Biochemist: How does a binder grip a site where greasy helical side chains sit beside arginines, a lysine and a loop proline? The target is a DUF721 domain-containing protein from the Patescibacteria group, possibly just one domain of it.

Target sequence: MMFSMKDLLPDSLRRAHITEQVAIVRALEGANRAIAQALPAGHGGDARAVSLREGTITVACLNSPAMHVISRKEIELVTAALREAPKADIRHVRVRLVQRLGGGDDVIE

Starting nanobody: QVQLVESGGGLVQAEGSLRLSCLVSGDISRVDIMGWYRQAPGKQREFVARIFDDDGKFYADSVRGRFTISKDNSKKTLYLQMGSLQPEDTAVYYCRLLDKRFYWGQGTQVTVSS

Predicted starting complex, target first:
Amino acid sequence: MMFSMKDLLPDSLRRAHITEQVAIVRALEGANRAIAQALPAGHGGDARAVSLREGTITVACLNSPAMHVISRKEIELVTAALREAPKADIRHVRVRLVQRLGGGDDVIE
Amino acid sequence: QVQLVESGGGLVQAEGSLRLSCLVSGDISRVDIMGWYRQAPGKQREFVARIFDDDGKFYADSVRGRFTISKDNSKKTLYLQMGSLQPEDTAVYYCRLLDKRFYWGQGTQVTVSS
Repeated sequence: MMFSMKDLLPDSLRRAHITEQVAIVRALEGANRAIAQALPAGHGGDARAVSLREGTITVACLNSPAMHVISRKEIELVTAALREAPKADIRHVRVRLVQRLGGGDDVIE
Repeated sequence: QVQLVESGGGLVQAEGSLRLSCLVSGDISRVDIMGWYRQAPGKQREFVARIFDDDGKFYADSVRGRFTISKDNSKKTLYLQMGSLQPEDTAVYYCRLLDKRFYWGQGTQVTVSS
């Protein structure tokens, strides 16, 4: 008989974990739609919502113009995220300058 | 600029009912989302209920079936009807409004005795 780490969790904890992950994914999808609407045409790839933790959405931005735009759109991002994940704890947006999206965090010098 | 005033809290017996109100006043442009949160002693503030501008309503699992959120746009008032109250519902209840900025009320205490 083969065991995996998932098989060792009680069913209630496994379902709660999956439900939370689905809500995070949906919230970030909503935030990313708002990001695409906020950025100028052709620049929708300059920022991406990458995490939701403790009520805060983190948006990774490739450049200072994107950071400027997104830092002024907190309400729009939170509203869009809440429409997709209406029970989620979403209160704030934090912007962070990165050298690339989705590959990992780079230190900004 | 914008103020939220909660009322209707108090002491109530288990299985009792209570209706919270949140009066919204000030310079309001558009209201997409309103909601109720609560914070019990020693716990983090938690989501209770949310209502959107299209009247969509969502509840925390712990209160679904017992609480009802509603609003009256003509009175600029958000409501939370709380039924079948239990001691675990004891908390400070906060109204929240999402408009040009995030707004919180000062909270109203709800205490449910066994």

Structural biologist: Every structure and outcome here is computed, not measured. Numbering runs sequentially along each chain, without an antibody scheme. The site comprises the target's helical I75, V78, T79, L82 and R83, and its loop residues P86, K87, I90 and R91. Each nanobody mutant is compared with the parent, the best design so far.

Biochemist: What about V to I at position 31, D to H at 32 and K to D at 100?

Structural biologist: In CDR1, V31 has no steady contact and D32 grazes target T79 and R83; CDR3's K100 brushes target I75. Predicted binding is reduced. No reliable binding geometry emerges, and the three effects cannot be separated.

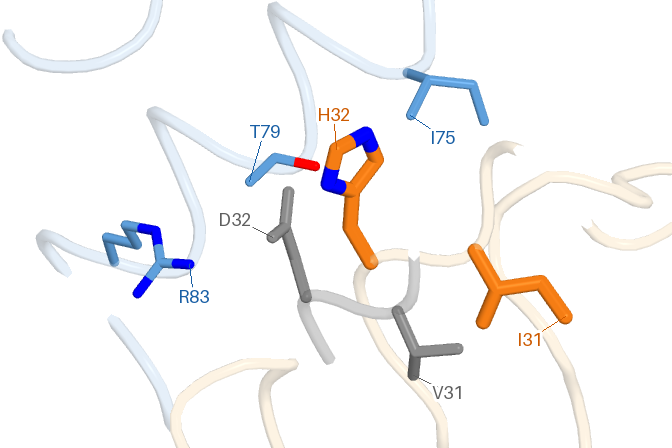
D to H at position 32 and V to I at 31 with target I75, T79 and R83; old side chains are gray, new ones orange and target residues blue. The close-ups each come from a single predicted structure, whose polar contacts are dashed; the text counts only contacts that most of the models share.

Biochemist: And F to Q at position 58?

Structural biologist: CDR2's F58 rests against target P86. The mutation is computed to be unfavorable, leaving the nanobody's placement uncertain. This parent may depend on the ring lying against proline.

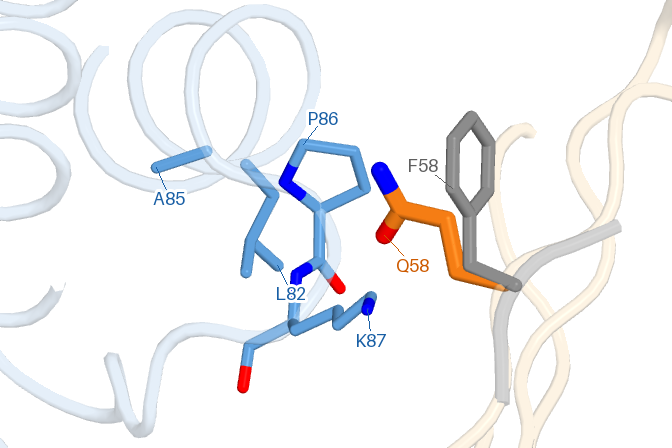
F to Q at position 58, overlaid on the parent's pose, with target L82, A85, P86 and K87.

Biochemist: F to I at position 52, D to Y at 54 and F to L at 102?

Structural biologist: F52 covers target L82, R83 and P86, D54 skims R83, and CDR3's F102 meets target E74, I75 and V78. The set is predicted to destabilize the complex. No dependable pose remains, perhaps because two broad aromatic surfaces are gone.

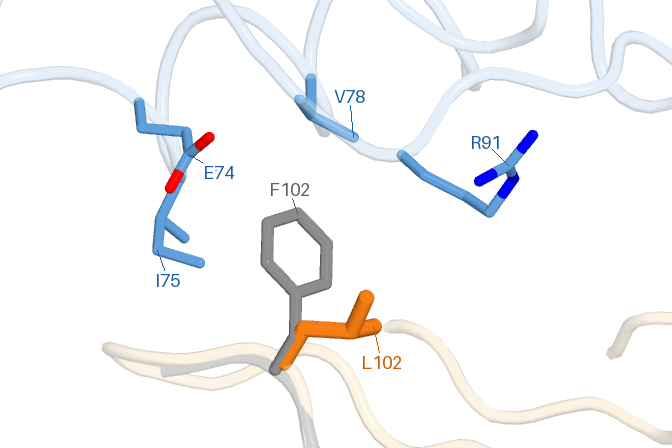
F to L at position 102, overlaid on the parent's pose, with target E74, I75, V78 and R91.

Biochemist: What does I to T at position 33 do?

Structural biologist: CDR1's I33 sits against target T79 and L82. Predicted binding is reduced, with no clear docking arrangement. Smaller, more polar threonine probably suits that leucine less well.

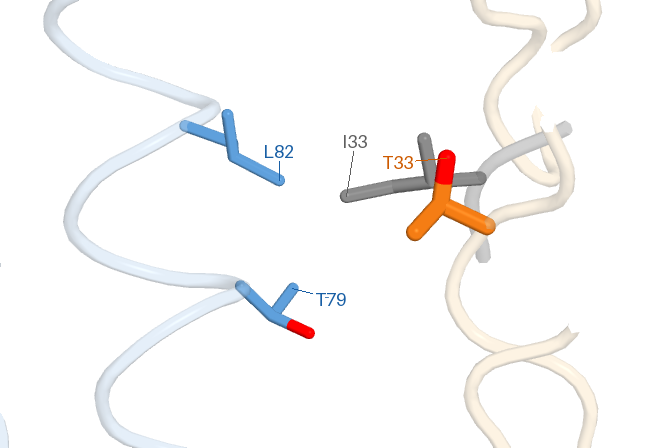
I to T at position 33, with target T79 and L82.

Biochemist: F to L at position 52, F to R at 58 and D to T at 99?

Structural biologist: Both rings touch target P86, F52 also meets L82 and R83, and D99 grazes target I75. This is computed to be unfavorable. The geometry is unresolved; lost rings or extra positive charge near target K87 could contribute.

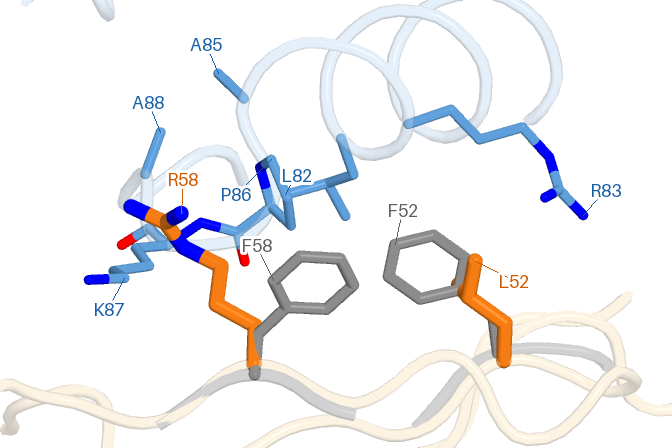
F to R at position 58 and F to L at 52, overlaid on the parent's pose, with target L82, R83, P86 and K87.

Biochemist: I to F at position 33, R to N at 50 and F to M at 58?

Structural biologist: I33 contacts target T79 and L82, and F58 target P86. R50 lies against L82 and hydrogen-bonds to the P86 backbone. Predicted binding is reduced, and no trustworthy pose appears. Asparagine may be too short to replace arginine's bond.

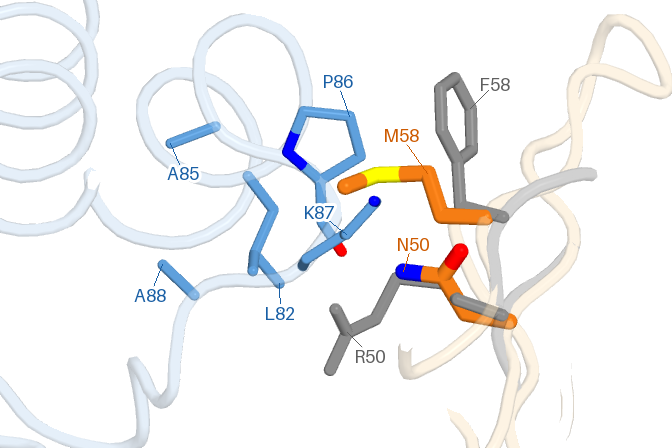
F to M at position 58 and R to N at 50, overlaid on the parent's pose, with target L82, P86 and K87.

Biochemist: And G to S at position 56?

Structural biologist: This CDR2 glycine has no lasting target contact. Predicted binding is improved, so S56 enters the parent. Serine has no steady partner either, so contacts don't explain the gain; it might restrict the loop's flexibility.

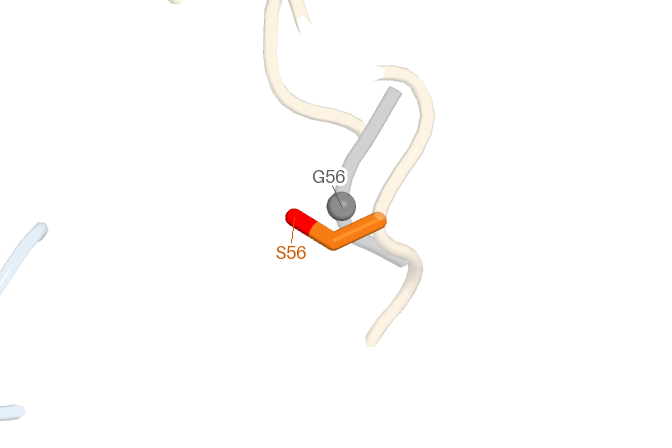
G to S at position 56, with no target residue near enough to draw.

Biochemist: I to V at position 33, Y to L at 59 and F to K at 102?

Structural biologist: I33 meets target T79 and L82, Y59 brushes target K87, and F102 covers target E74, I75 and V78. Predicted binding is essentially unchanged, and the parent stays. V33 and L59 keep the old contacts. K102 forms a salt bridge with target E74 and a hydrogen bond to target H92, while binder R96 loses its hold on target R91. Gains and losses may cancel.

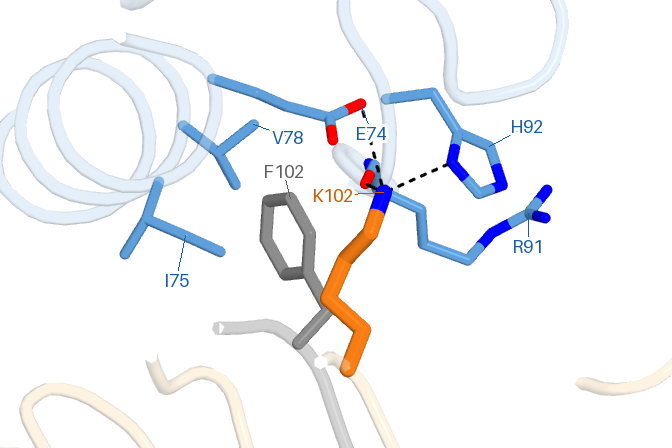
F to K at position 102, with target E74, I75, V78, R91 and H92.

Biochemist: D to Q at position 53, F to M at 58 and L to T at 98?

Structural biologist: D53 forms a salt bridge with target R83, F58 touches target P86 and K87, and L98 meets target V78. The combination is predicted to destabilize the complex greatly. It has no convincing placement, plausibly because charge pairing and nonpolar contact suffer together.

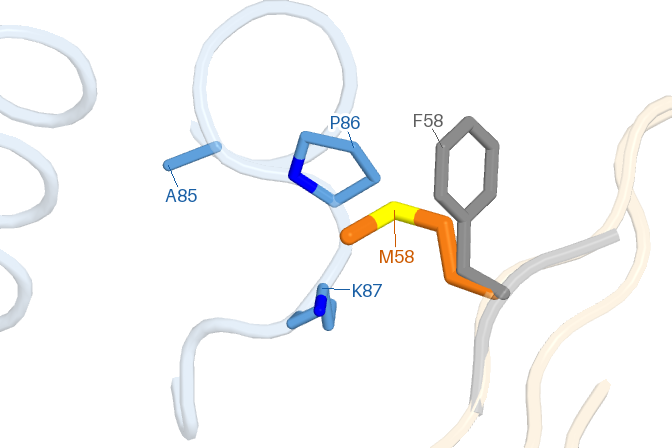
F to M at position 58, overlaid on the parent's pose, with target A85, P86 and K87.

Biochemist: R to L at position 50, F to L at 52 and F to I at 58?

Structural biologist: Together these residues cover target L82, R83, P86 and K87, with R50 bonding to the target backbone at P86 and A88. Predicted binding is sharply reduced, without a credible pose. Leucine's side chain cannot make those hydrogen bonds, which may be part of the cost.

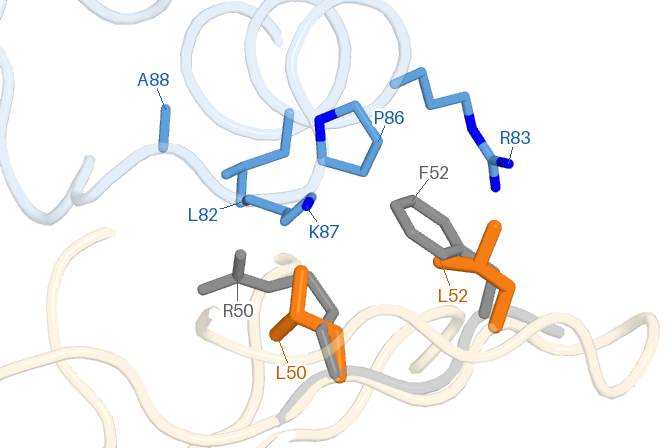
F to L at position 52 and R to L at 50, overlaid on the parent's pose, with target L82, R83, P86 and A88.

Biochemist: How about D to E at position 53 with R to W at 101?

Structural biologist: D53 pairs with target R83, while R101 only skims target I75. The pair is computed to be strongly unfavorable, and the arrangement is uncertain. Position 53 stays acidic, so its extra length or the bulky, uncharged tryptophan could be responsible.

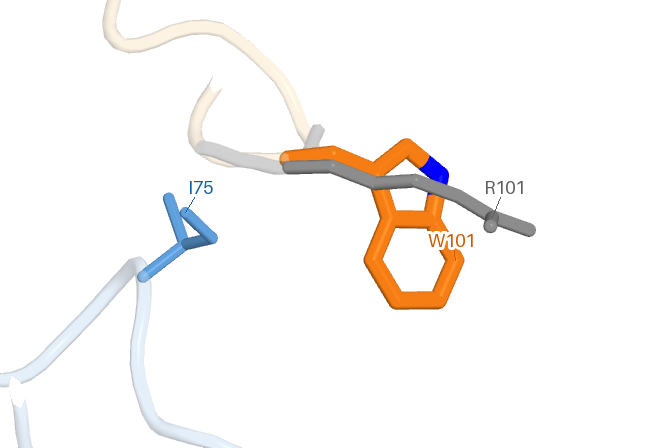
R to W at position 101, overlaid on the parent's pose, with target I75.

Biochemist: And D to L at position 99?

Structural biologist: D99 hardly reaches target I75. Predicted binding is greatly reduced, with no reliable pose. That faint contact doesn't explain it; aspartate may support CDR3's shape.

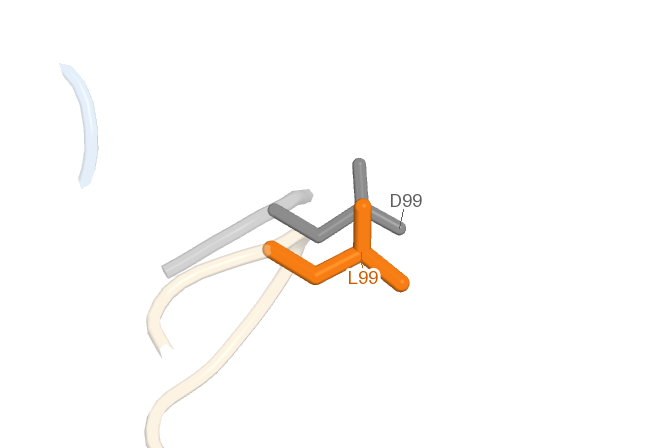
D to L at position 99, with no target residue near enough to draw.

Biochemist: D to H at position 32 with F to Q at 58?

Structural biologist: D32 grazes target T79 and R83, and F58 rests on target P86 and K87. The pair is predicted to stabilize the complex and is carried forward. The pose shifts: H32 meets target I75, while Q58 touches P86 and hydrogen-bonds to the target backbone at L82 and R83. Binder S56 now bonds to R83, and framework F47 reaches P86. Binder F52 trades L82 and P86 for T79, and binder I33 loses L82.

Glutamine alone is computed to be unfavorable in the starting design, so its value probably depends on H32, S56 or both.

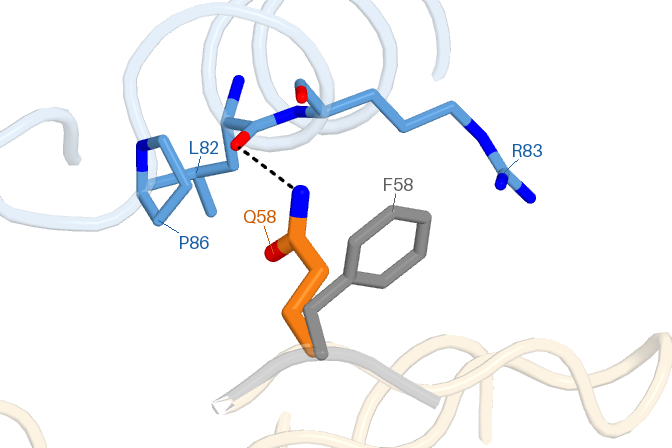
F to Q at position 58, with the old binder overlaid on the new pose, beside target L82, R83 and P86.

Biochemist: V to I at position 31, I to L at 33 and K to R at 100?

Structural biologist: V31 has no steady partner, I33 touches target T79, and K100 brushes target I75. Predicted binding is improved, and all three join the parent. I31 still lacks a partner, L33 skims target T79 and L82, and R100 grazes I75. These contacts offer no clear explanation.

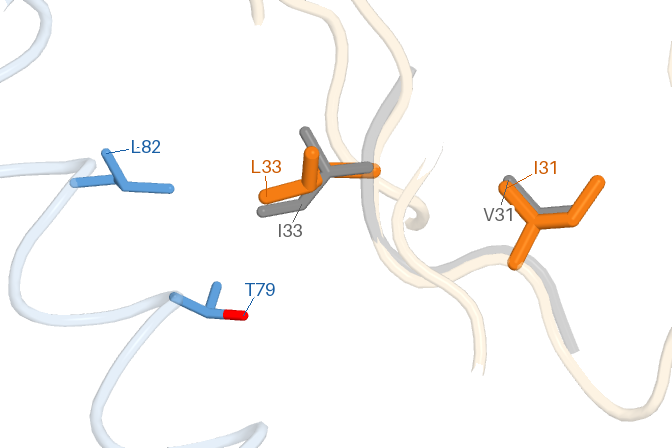
I to L at position 33 and V to I at 31, with target T79 and L82.

Biochemist: R to M at position 50, R to W at 96 and D to M at 99?

Structural biologist: R50 holds target L82 and the P86 backbone, R96 sits near the similarly charged target R91, and D99 brushes target I75. This mutant is computed to be highly unfavorable and cannot be placed confidently. Losing R50's bond or D99 may outweigh any relief of repulsion.

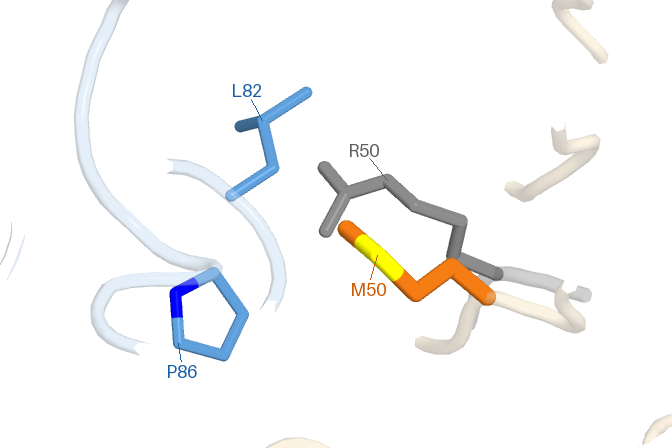
R to M at position 50, with target L82 and P86.

Biochemist: L to Y at position 33, D to E at 54 and F to S at 102?

Structural biologist: L33 lightly touches target T79 and L82, D54 now forms a salt bridge with target R83, and F102 lies against target V78 and R91. Predicted binding is steeply reduced, leaving no settled geometry. Serine probably leaves that surface uncovered, though either other mutation could contribute.

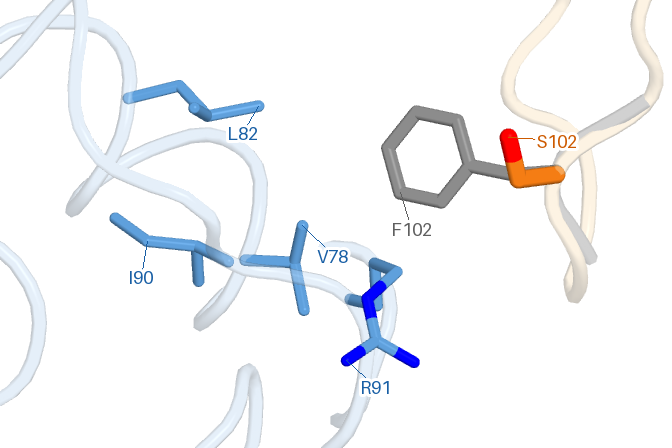
F to S at position 102, overlaid on the parent's pose, with target V78, L82, I90 and R91.

Biochemist: Which design comes out best?

Structural biologist: The one carrying I31, H32, L33, S56, Q58 and R100. Its predicted binding is greatly improved over the start, and its modelled interface is confident.

Its sequence: QVQLVESGGGLVQAEGSLRLSCLVSGDISRIHLMGWYRQAPGKQREFVARIFDDDSKQYADSVRGRFTISKDNSKKTLYLQMGSLQPEDTAVYYCRLLDRRFYWGQGTQVTVSS

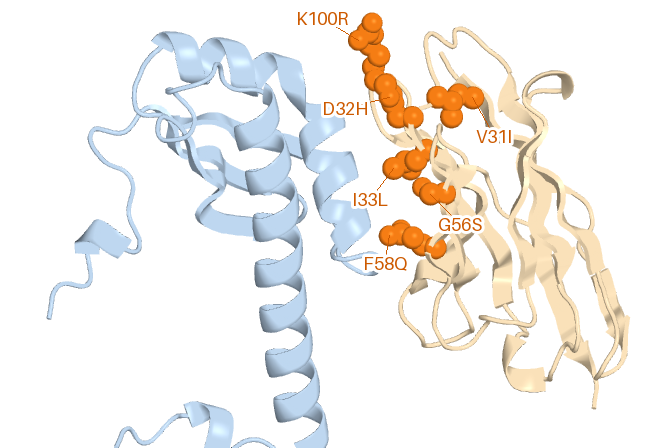
The final complex, with the target pale blue, the binder pale orange and side chains that differ from the start as orange spheres.

Biochemist: So what does this target want from a binder?

Structural biologist: The predictions favor covering the helix while hydrogen-bonding to exposed backbone. Binder H32 and L98 cover target I75. Aromatic F52 meets target T79 and R83, F102 target V78 and R91, and F47 target P86 and K87. Long hydrogen-bond donors, R50 and, in this setting, Q58, reach the target backbone, while the binder's acidic D54 and small polar S56 engage target R83.

They disfavor threonine at binder position 33 and leucine at 99, each seen alone. Replacing binder R50, F52 or the aspartates at 53 and 54 also looks costly, although that evidence comes only from combined mutations.